# Editing a minibinder against a PhiE125 gp8 family phage protein

The target is a PhiE125 gp8 family phage protein from Alphaproteobacteria.

Target sequence: MRVVVVTPPAPVVTLDEAKSHLRVRHNDEDALIEAYVTAATAHIDGPAGWLGRSIGEQVLEARFSLIFEGNANEIRLPFGPVVELVGVRYRDYDETEQDADLADFELAGDTLRRPGRPSLWEGGSLRDEAATVQYRTGYAEPPAPIRAAILMMVGDLYANRETVAIGASAAAIPMSTAPARLLSLYRVFT

Starting minibinder: SDREERDALLTAMVEKIKAYARANGEPPHDLIHFYLDLQNKIEAAGSIEEARRLYAEYAAKLQ

Co-folded model of the target and the binder:
Amino acid sequence: MRVVVVTPPAPVVTLDEAKSHLRVRHNDEDALIEAYVTAATAHIDGPAGWLGRSIGEQVLEARFSLIFEGNANEIRLPFGPVVELVGVRYRDYDETEQDADLADFELAGDTLRRPGRPSLWEGGSLRDEAATVQYRTGYAEPPAPIRAAILMMVGDLYANRETVAIGASAAAIPMSTAPARLLSLYRVFT
Amino acid sequence: SDREERDALLTAMVEKIKAYARANGEPPHDLIHFYLDLQNKIEAAGSIEEARRLYAEYAAKLQ
Repeated sequence: MRVVVVTPPAPVVTLDEAKSHLRVRHNDEDALIEAYVTAATAHIDGPAGWLGRSIGEQVLEARFSLIFEGNANEIRLPFGPVVELVGVRYRDYDETEQDADLADFELAGDTLRRPGRPSLWEGGSLRDEAATVQYRTGYAEPPAPIRAAILMMVGDLYANRETVAIGASAAAIPMSTAPARLLSLYRVFT
Repeated sequence: SDREERDALLTAMVEKIKAYARANGEPPHDLIHFYLDLQNKIEAAGSIEEARRLYAEYAAKLQ
């Protein structure tokens, strides 16, 4: 199963919240602090993140095989908490793309179900990634402990701003013991 | 050091919470407030002996 981001995540921590945490009262470093907030958040948020969850509200698309995953009437959607379905599409055995009726499906937490059917869809293509599910996921109000961990990470980046360069990848962001310990209670391994 | 031991106590509590949550079929973050309450108390403890006592008290609640 491959997951891609369709709509980028909503912000989790604002610039003003970060500046308040850092006790910075001027605007001369706003672009730098915004970059730190973005990098720290991206380190943990979504499919590319360390946590295995969506934090900021976003739209994801899961792509999977109808042969393997379509043999049951349910499938777990990754990177919860799942909020709502946006679309269900599949290619039929003629390779024609079909939009499924969302009324045929229900969400039970992070699990997509098709009640009363032996499988999620019928007459699907045997090709890999023949089915896609778009879904909204993340927190309308991100948990305070997750927000606190992001602020701790921003604090570490800011304290070391003369020696730490922000790379292209959020995975390079150092995470000290305290935020890591706190976030580990939320971590999902996939 | 005292700081290192307090960190070790908190790390040990995270591992107990994960084990307890797994045994009860619950997500570990259901115990986030239990953890944060202990963290605040251990960090504020006037001695390492008090921190150890606090740890033992909270660990007993997860039996």

Nothing here has been measured in the lab: every structure and every outcome comes from computational prediction.

## Proline at 18, tyrosine at 32, glutamine at 36

What happens with proline in place of Lys18 in the binder's first helix, plus tyrosine in place of Ile32 and glutamine in place of Leu36 in its second?

Result: The variant ranks far lower than the starting design, which stays in place.

Originally, Lys18 rests against the target's Ser184, Ile32 sits on its Pro145 and Tyr186, and Leu36 grazes its Pro145 and Leu182. The variant has no reliable predicted placement. Proline can disrupt a helix, tyrosine adds bulk and glutamine adds polarity, so any of them could be responsible.

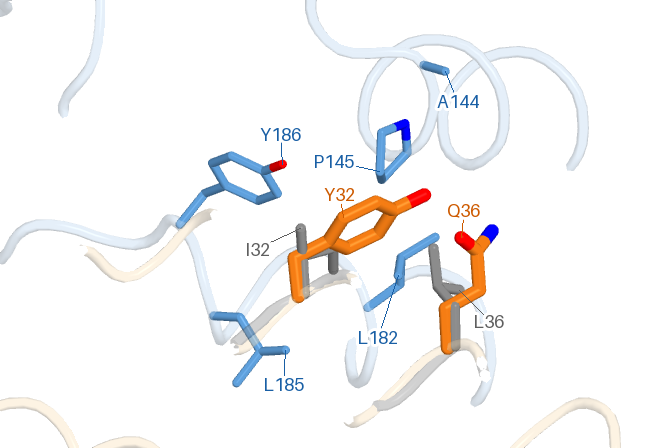
Tyrosine for Ile32 and glutamine for Leu36, overlaid on the earlier pose near target Pro145, Leu182 and Tyr186, with old side chains gray, new ones orange and target residues blue. Only one of the repeated predictions is pictured each time, with dashes for its possible hydrogen bonds; a bond that most other predictions lack is treated as absent in the text.

## Valine at 32

How does the binder fare with valine in place of Ile32?

Result: It is a better predicted binder, and becomes the best design so far.

Valine is still hydrophobic but one carbon smaller. It keeps the contacts with target Pro145 and Tyr186 and also reaches target Leu185, while the binder's Leu36 settles onto Pro145. The smaller side chain may let the second helix sit more snugly.

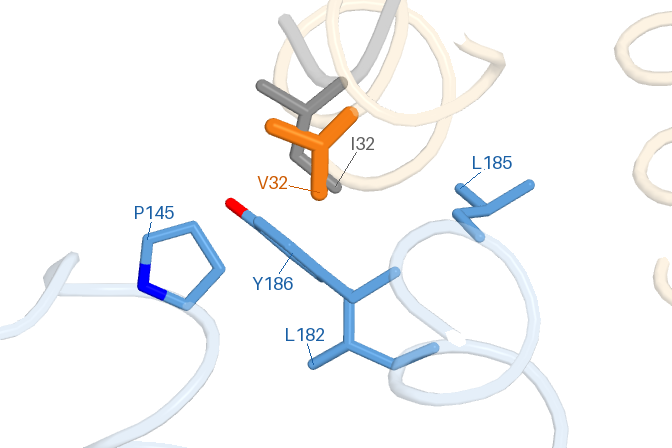
Valine for Ile32, with target Pro145, Leu182, Leu185 and Tyr186.

## Aspartate at 11

What does aspartate in place of Thr11 do in the first helix?

Result: The ranking is essentially unchanged, and the edit is not kept.

Threonine only brushes the target's Arg181, whereas aspartate forms a salt bridge with it. The binder's Asp7 already pairs with that arginine, so a further negative charge may have little to add.

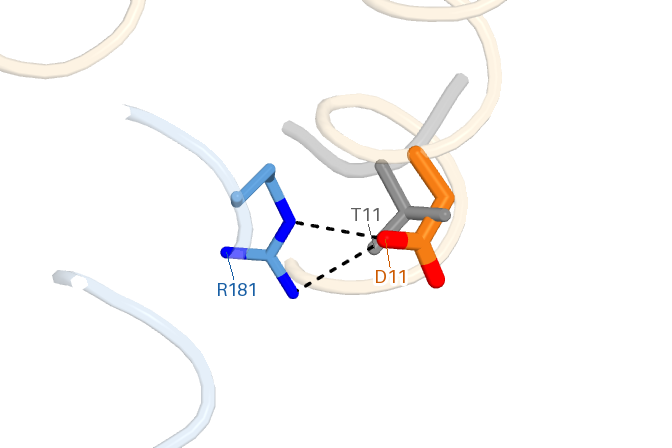
Aspartate for Thr11, beside target Arg181.

## Glutamate at 7, leucine at 32, tyrosine at 36

What about glutamate in place of Asp7, leucine in place of Val32 and tyrosine in place of Leu36?

Result: Together they are predicted to weaken binding greatly, so the valine design stays.

Before these edits, Asp7 pairs with the target's Arg181, while Val32 and Leu36 cover the target patch around Pro145. Afterwards, no dependable pose emerges. Enlarging both second-helix residues may crowd that patch, though the edits cannot be judged separately.

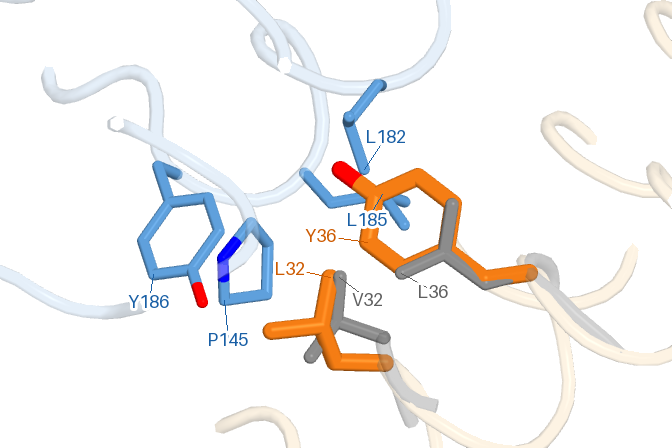
Leucine for Val32 and tyrosine for Leu36, overlaid on the earlier pose by target Pro145, Leu182, Leu185 and Tyr186.

## Glutamate at 7, alanine at 32, aspartate at 33

Where do glutamate in place of Asp7, alanine in place of Val32 and aspartate in place of His33 leave the design?

Result: This variant ranks far higher, and all three edits carry forward into the new best design so far.

Glu7 preserves the salt bridge to target Arg181. Ala32 gives up target Leu185 but stays on Pro145 and Tyr186, and Asp33 lies against Pro145, which histidine hardly reached. Elsewhere, the binder's Lys18 gains contact with target Leu185, and its Leu36 with target Ala148. A closer approach allowed by smaller side chains is plausible, but no single edit can take the credit.

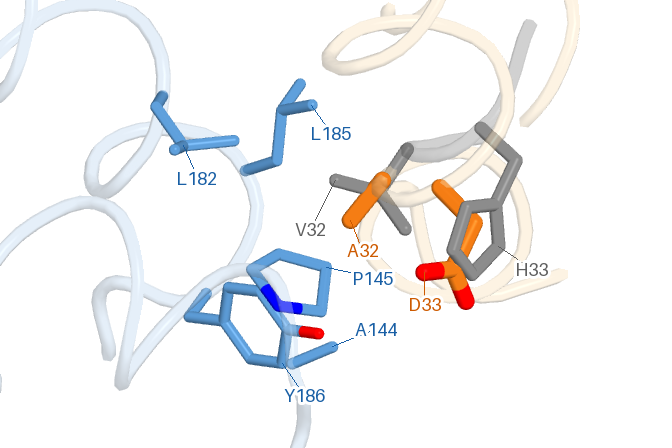
Alanine for Val32 and aspartate for His33, with target Ala144, Pro145, Leu182, Leu185 and Tyr186.

## Glutamate at 29

How does glutamate in place of His29, early in the second helix, affect things?

Result: Predicted binding stays about level, and histidine is retained.

The hydrogen bond to Arg53, in a target loop, becomes a salt bridge. Both residues lean on target Tyr186 and make a backbone-to-backbone hydrogen bond with target Leu185. Charge pairing may offer little extra because glutamate and arginine must shed water to meet.

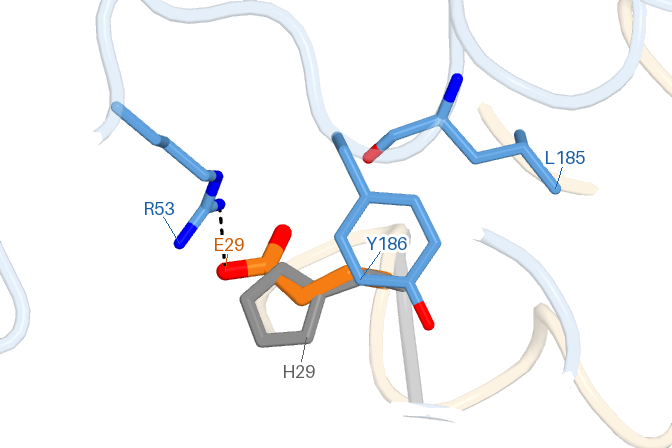
Glutamate for His29, with target Arg53, Leu185 and Tyr186.

## Tyrosine at 28, arginine at 36, asparagine at 39

What follows from tyrosine in place of Pro28, arginine in place of Leu36 and asparagine in place of Gln39, all in the second helix?

Result: The variant is a much poorer predicted binder and is set aside.

The binder adopts a different pose. Pro28 sat on target Leu185, but Tyr28 finds no consistent partner. Arg36 leaves leucine's site on target Pro145, Ala148 and Leu182, instead touching target Met152 and forming a salt bridge with Asp156. Asn39 contacts target Ala178 and hydrogen-bonds to Arg181, both of which glutamine only skimmed. These new interactions apparently do not make up for the lost hydrophobic packing.

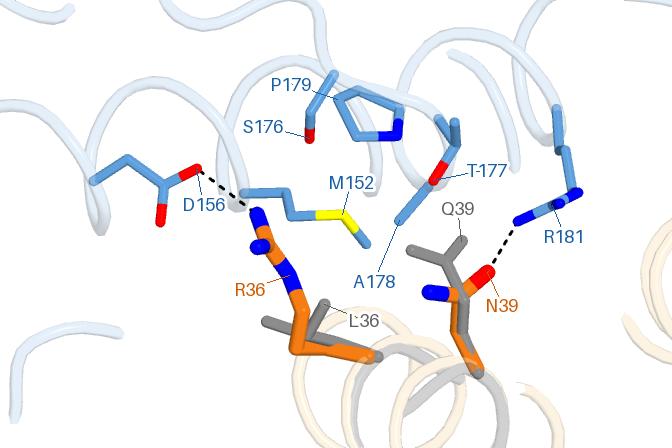
Arginine for Leu36 and asparagine for Gln39, with the old binder overlaid on the new pose near target Met152, Asp156, Ala178 and Arg181.

## Lysine at 32

What is the effect of lysine in place of Ala32?

Result: The ranking falls far lower, and alanine stays.

Alanine tucks against the target's Pro145 and Tyr186, whereas the lysine variant cannot be placed with confidence. A long, charged side chain probably suits neither the space nor the largely nonpolar surroundings.

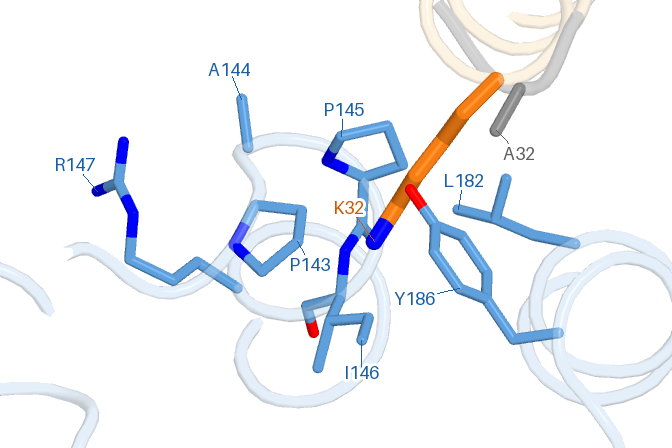
Lysine for Ala32, overlaid on the earlier pose among target residues including Pro145, Leu182 and Tyr186.

## Serine at 32

And what of serine in place of Ala32?

Result: Serine is predicted to weaken binding, and it is not adopted.

It keeps alanine's contacts and adds a hydrogen bond to target Tyr186. However, the binder's Glu7 loses its salt bridge to target Arg181, and its Leu36 comes off target Leu182. Accommodating the hydroxyl may shift the binder, suggesting that this spot prefers a side chain that is nonpolar as well as small.

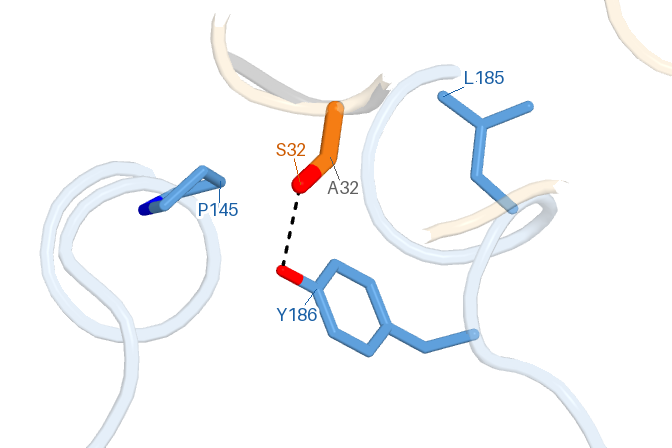
Serine for Ala32, with target Pro145, Leu185 and Tyr186.

## Alanine at 35, glutamine at 36, methionine at 39

How does the second helix respond to alanine in place of Tyr35, glutamine in place of Leu36 and methionine in place of Gln39?

Result: This combination ranks far below the best design so far and is dropped.

Tyr35 hydrogen-bonds to target Arg181 and nestles against that residue, Leu182 and Leu185; alanine scarcely reaches the leucines. Gln36 holds on to target Leu182 but loses Pro145 and Ala148, and the binder's Glu7 no longer pairs with Arg181. Met39 gains packing against target Met152 and Leu182, seemingly too little to replace the center of the interface.

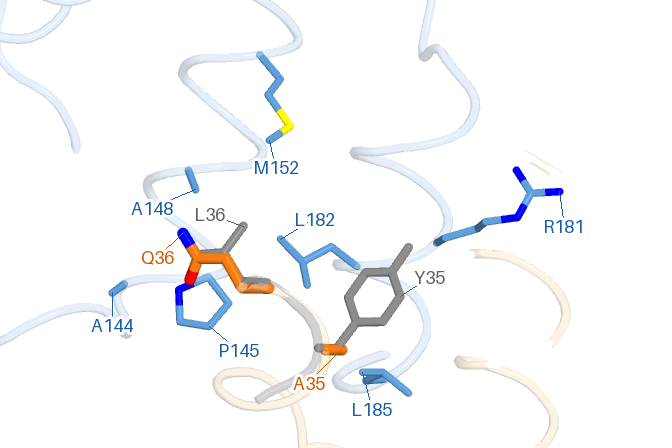
Alanine for Tyr35 and glutamine for Leu36, with target Pro145, Ala148, Arg181, Leu182 and Leu185.

## Alanine at 36

What does alanine in place of Leu36 do on its own?

Result: It makes a far poorer predicted binder, so leucine remains.

Leucine spans the target's Pro145, Ala148 and Leu182, and without it no trustworthy pose is found. A methyl group is probably too short to cover this hydrophobic surface. This edit isolates the importance of position 36, where the earlier glutamine, tyrosine and arginine all came with other changes.

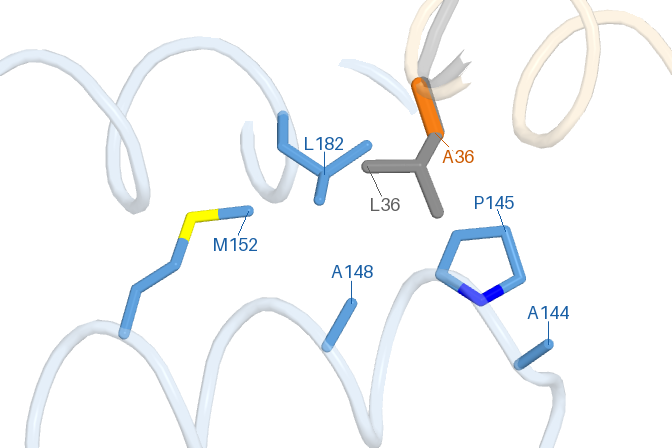
Alanine for Leu36, overlaid on the earlier pose by target Pro145, Ala148, Met152 and Leu182.

## Aspartate at 29

How does aspartate in place of His29 compare?

Result: The variant ranks about the same, leaving the best design so far unchanged.

Like glutamate, aspartate forms a salt bridge with target Arg53 while preserving the backbone bond to target Leu185 and the contact with Tyr186. All three side chains seem to serve about equally, perhaps because each offers the arginine a polar partner without disturbing the backbone.

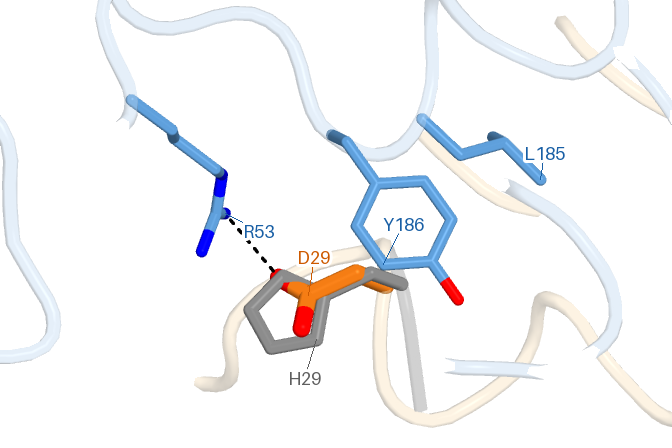
Aspartate for His29, with target Arg53, Leu185 and Tyr186.

## Isoleucine at 10, glutamate at 29, phenylalanine at 36

What comes of isoleucine in place of Leu10, glutamate in place of His29 and phenylalanine in place of Leu36?

Result: The set is predicted to weaken binding sharply, and none of it is kept.

With no convincing pose, Leu10's contact with target Arg181 and Leu36's hydrophobic packing have no clear replacements. Glu29 was neutral alone, so suspicion falls on the other edits. Isoleucine branches closer to the backbone than leucine, and phenylalanine may be too bulky beside target Pro145 and Leu182.

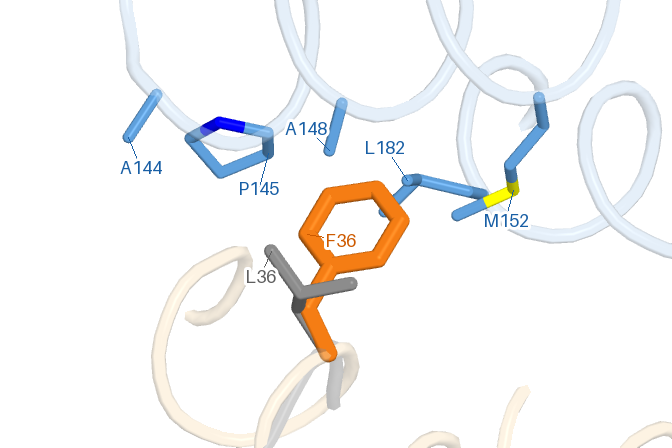
Phenylalanine for Leu36, overlaid on the earlier pose by target Pro145, Ala148, Met152 and Leu182.

## Tyrosine at 18, aspartate at 29, phenylalanine at 33

What happens with tyrosine in place of Lys18, aspartate in place of His29 and phenylalanine in place of Asp33?

Result: The variant ranks much lower and goes no further.

In the best design so far, Lys18 hydrogen-bonds to target Ser184 and lies along Ser184 and Leu185, while Asp33 touches target Pro145. The variant's placement is uncertain. Since Asp29 was tolerated alone, one or both aromatic rings are the likelier cause, possibly through crowding.

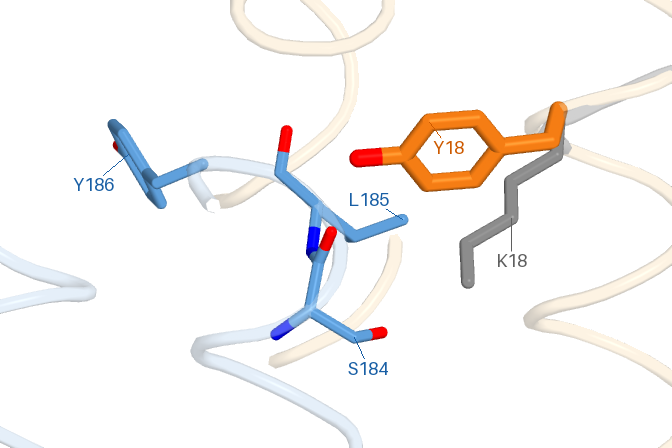
Tyrosine for Lys18, overlaid on the earlier pose near target Ser184, Leu185 and Tyr186.

## Aspartate at 10

What does aspartate in place of Leu10 do in the first helix?

Result: The edit yields a much poorer predicted binder and is discarded.

Leucine lies against the target's Arg181. Aspartate could in principle pair with that arginine, yet no reliable pose is predicted. Leucine may be valuable for covering arginine's hydrocarbon stem or for supporting the binder's own fold, and a short, charged side chain would do neither well.

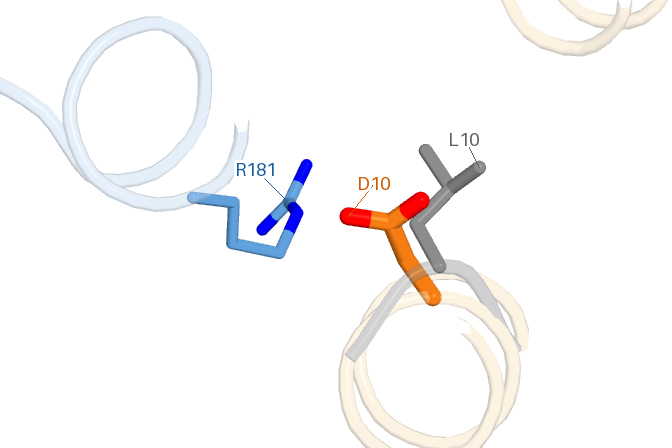
Aspartate for Leu10, overlaid on the earlier pose beside target Arg181.

## The final design and what the target wants

The best design overall has glutamate in place of Asp7, alanine in place of Ile32 and aspartate in place of His33. It ranks far higher than the start, and its interface is predicted with confidence.

Final sequence: SDREEREALLTAMVEKIKAYARANGEPPHDLADFYLDLQNKIEAAGSIEEARRLYAEYAAKLQ

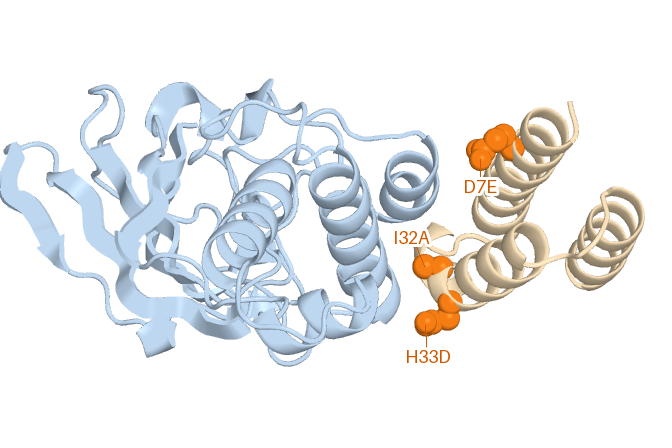
The final complex, with the target pale blue, the binder pale orange and side chains that differ from the start as orange spheres.

The predictions favor close hydrophobic packing over the target's Pro145, Ala148, Leu182, Leu185 and Tyr186. On the binder, that means a small nonpolar residue at 32 and leucine at 36. Pro28, Asp33 and Tyr35 complete this face, although none was edited alone.

Around target Arg181, the favored design combines an acidic residue at binder position 7, hydrophobic Leu10 and Val14, and a hydrogen bond from Tyr35. The binder's Lys18 engages target Ser184 and Leu185. Binder position 29 accepts histidine, glutamate or aspartate, each meeting target Arg53 and keeping the backbone bond to Leu185.

The predictions argue against lysine or serine at binder position 32, alanine at 36 and aspartate at 10. More tentatively, they discourage new aromatic rings at 18, 32, 33 or 36. Added salt bridges from positions 11 and 29 bring no clear predicted gain, so the fit of the nonpolar side chains appears to deserve attention first.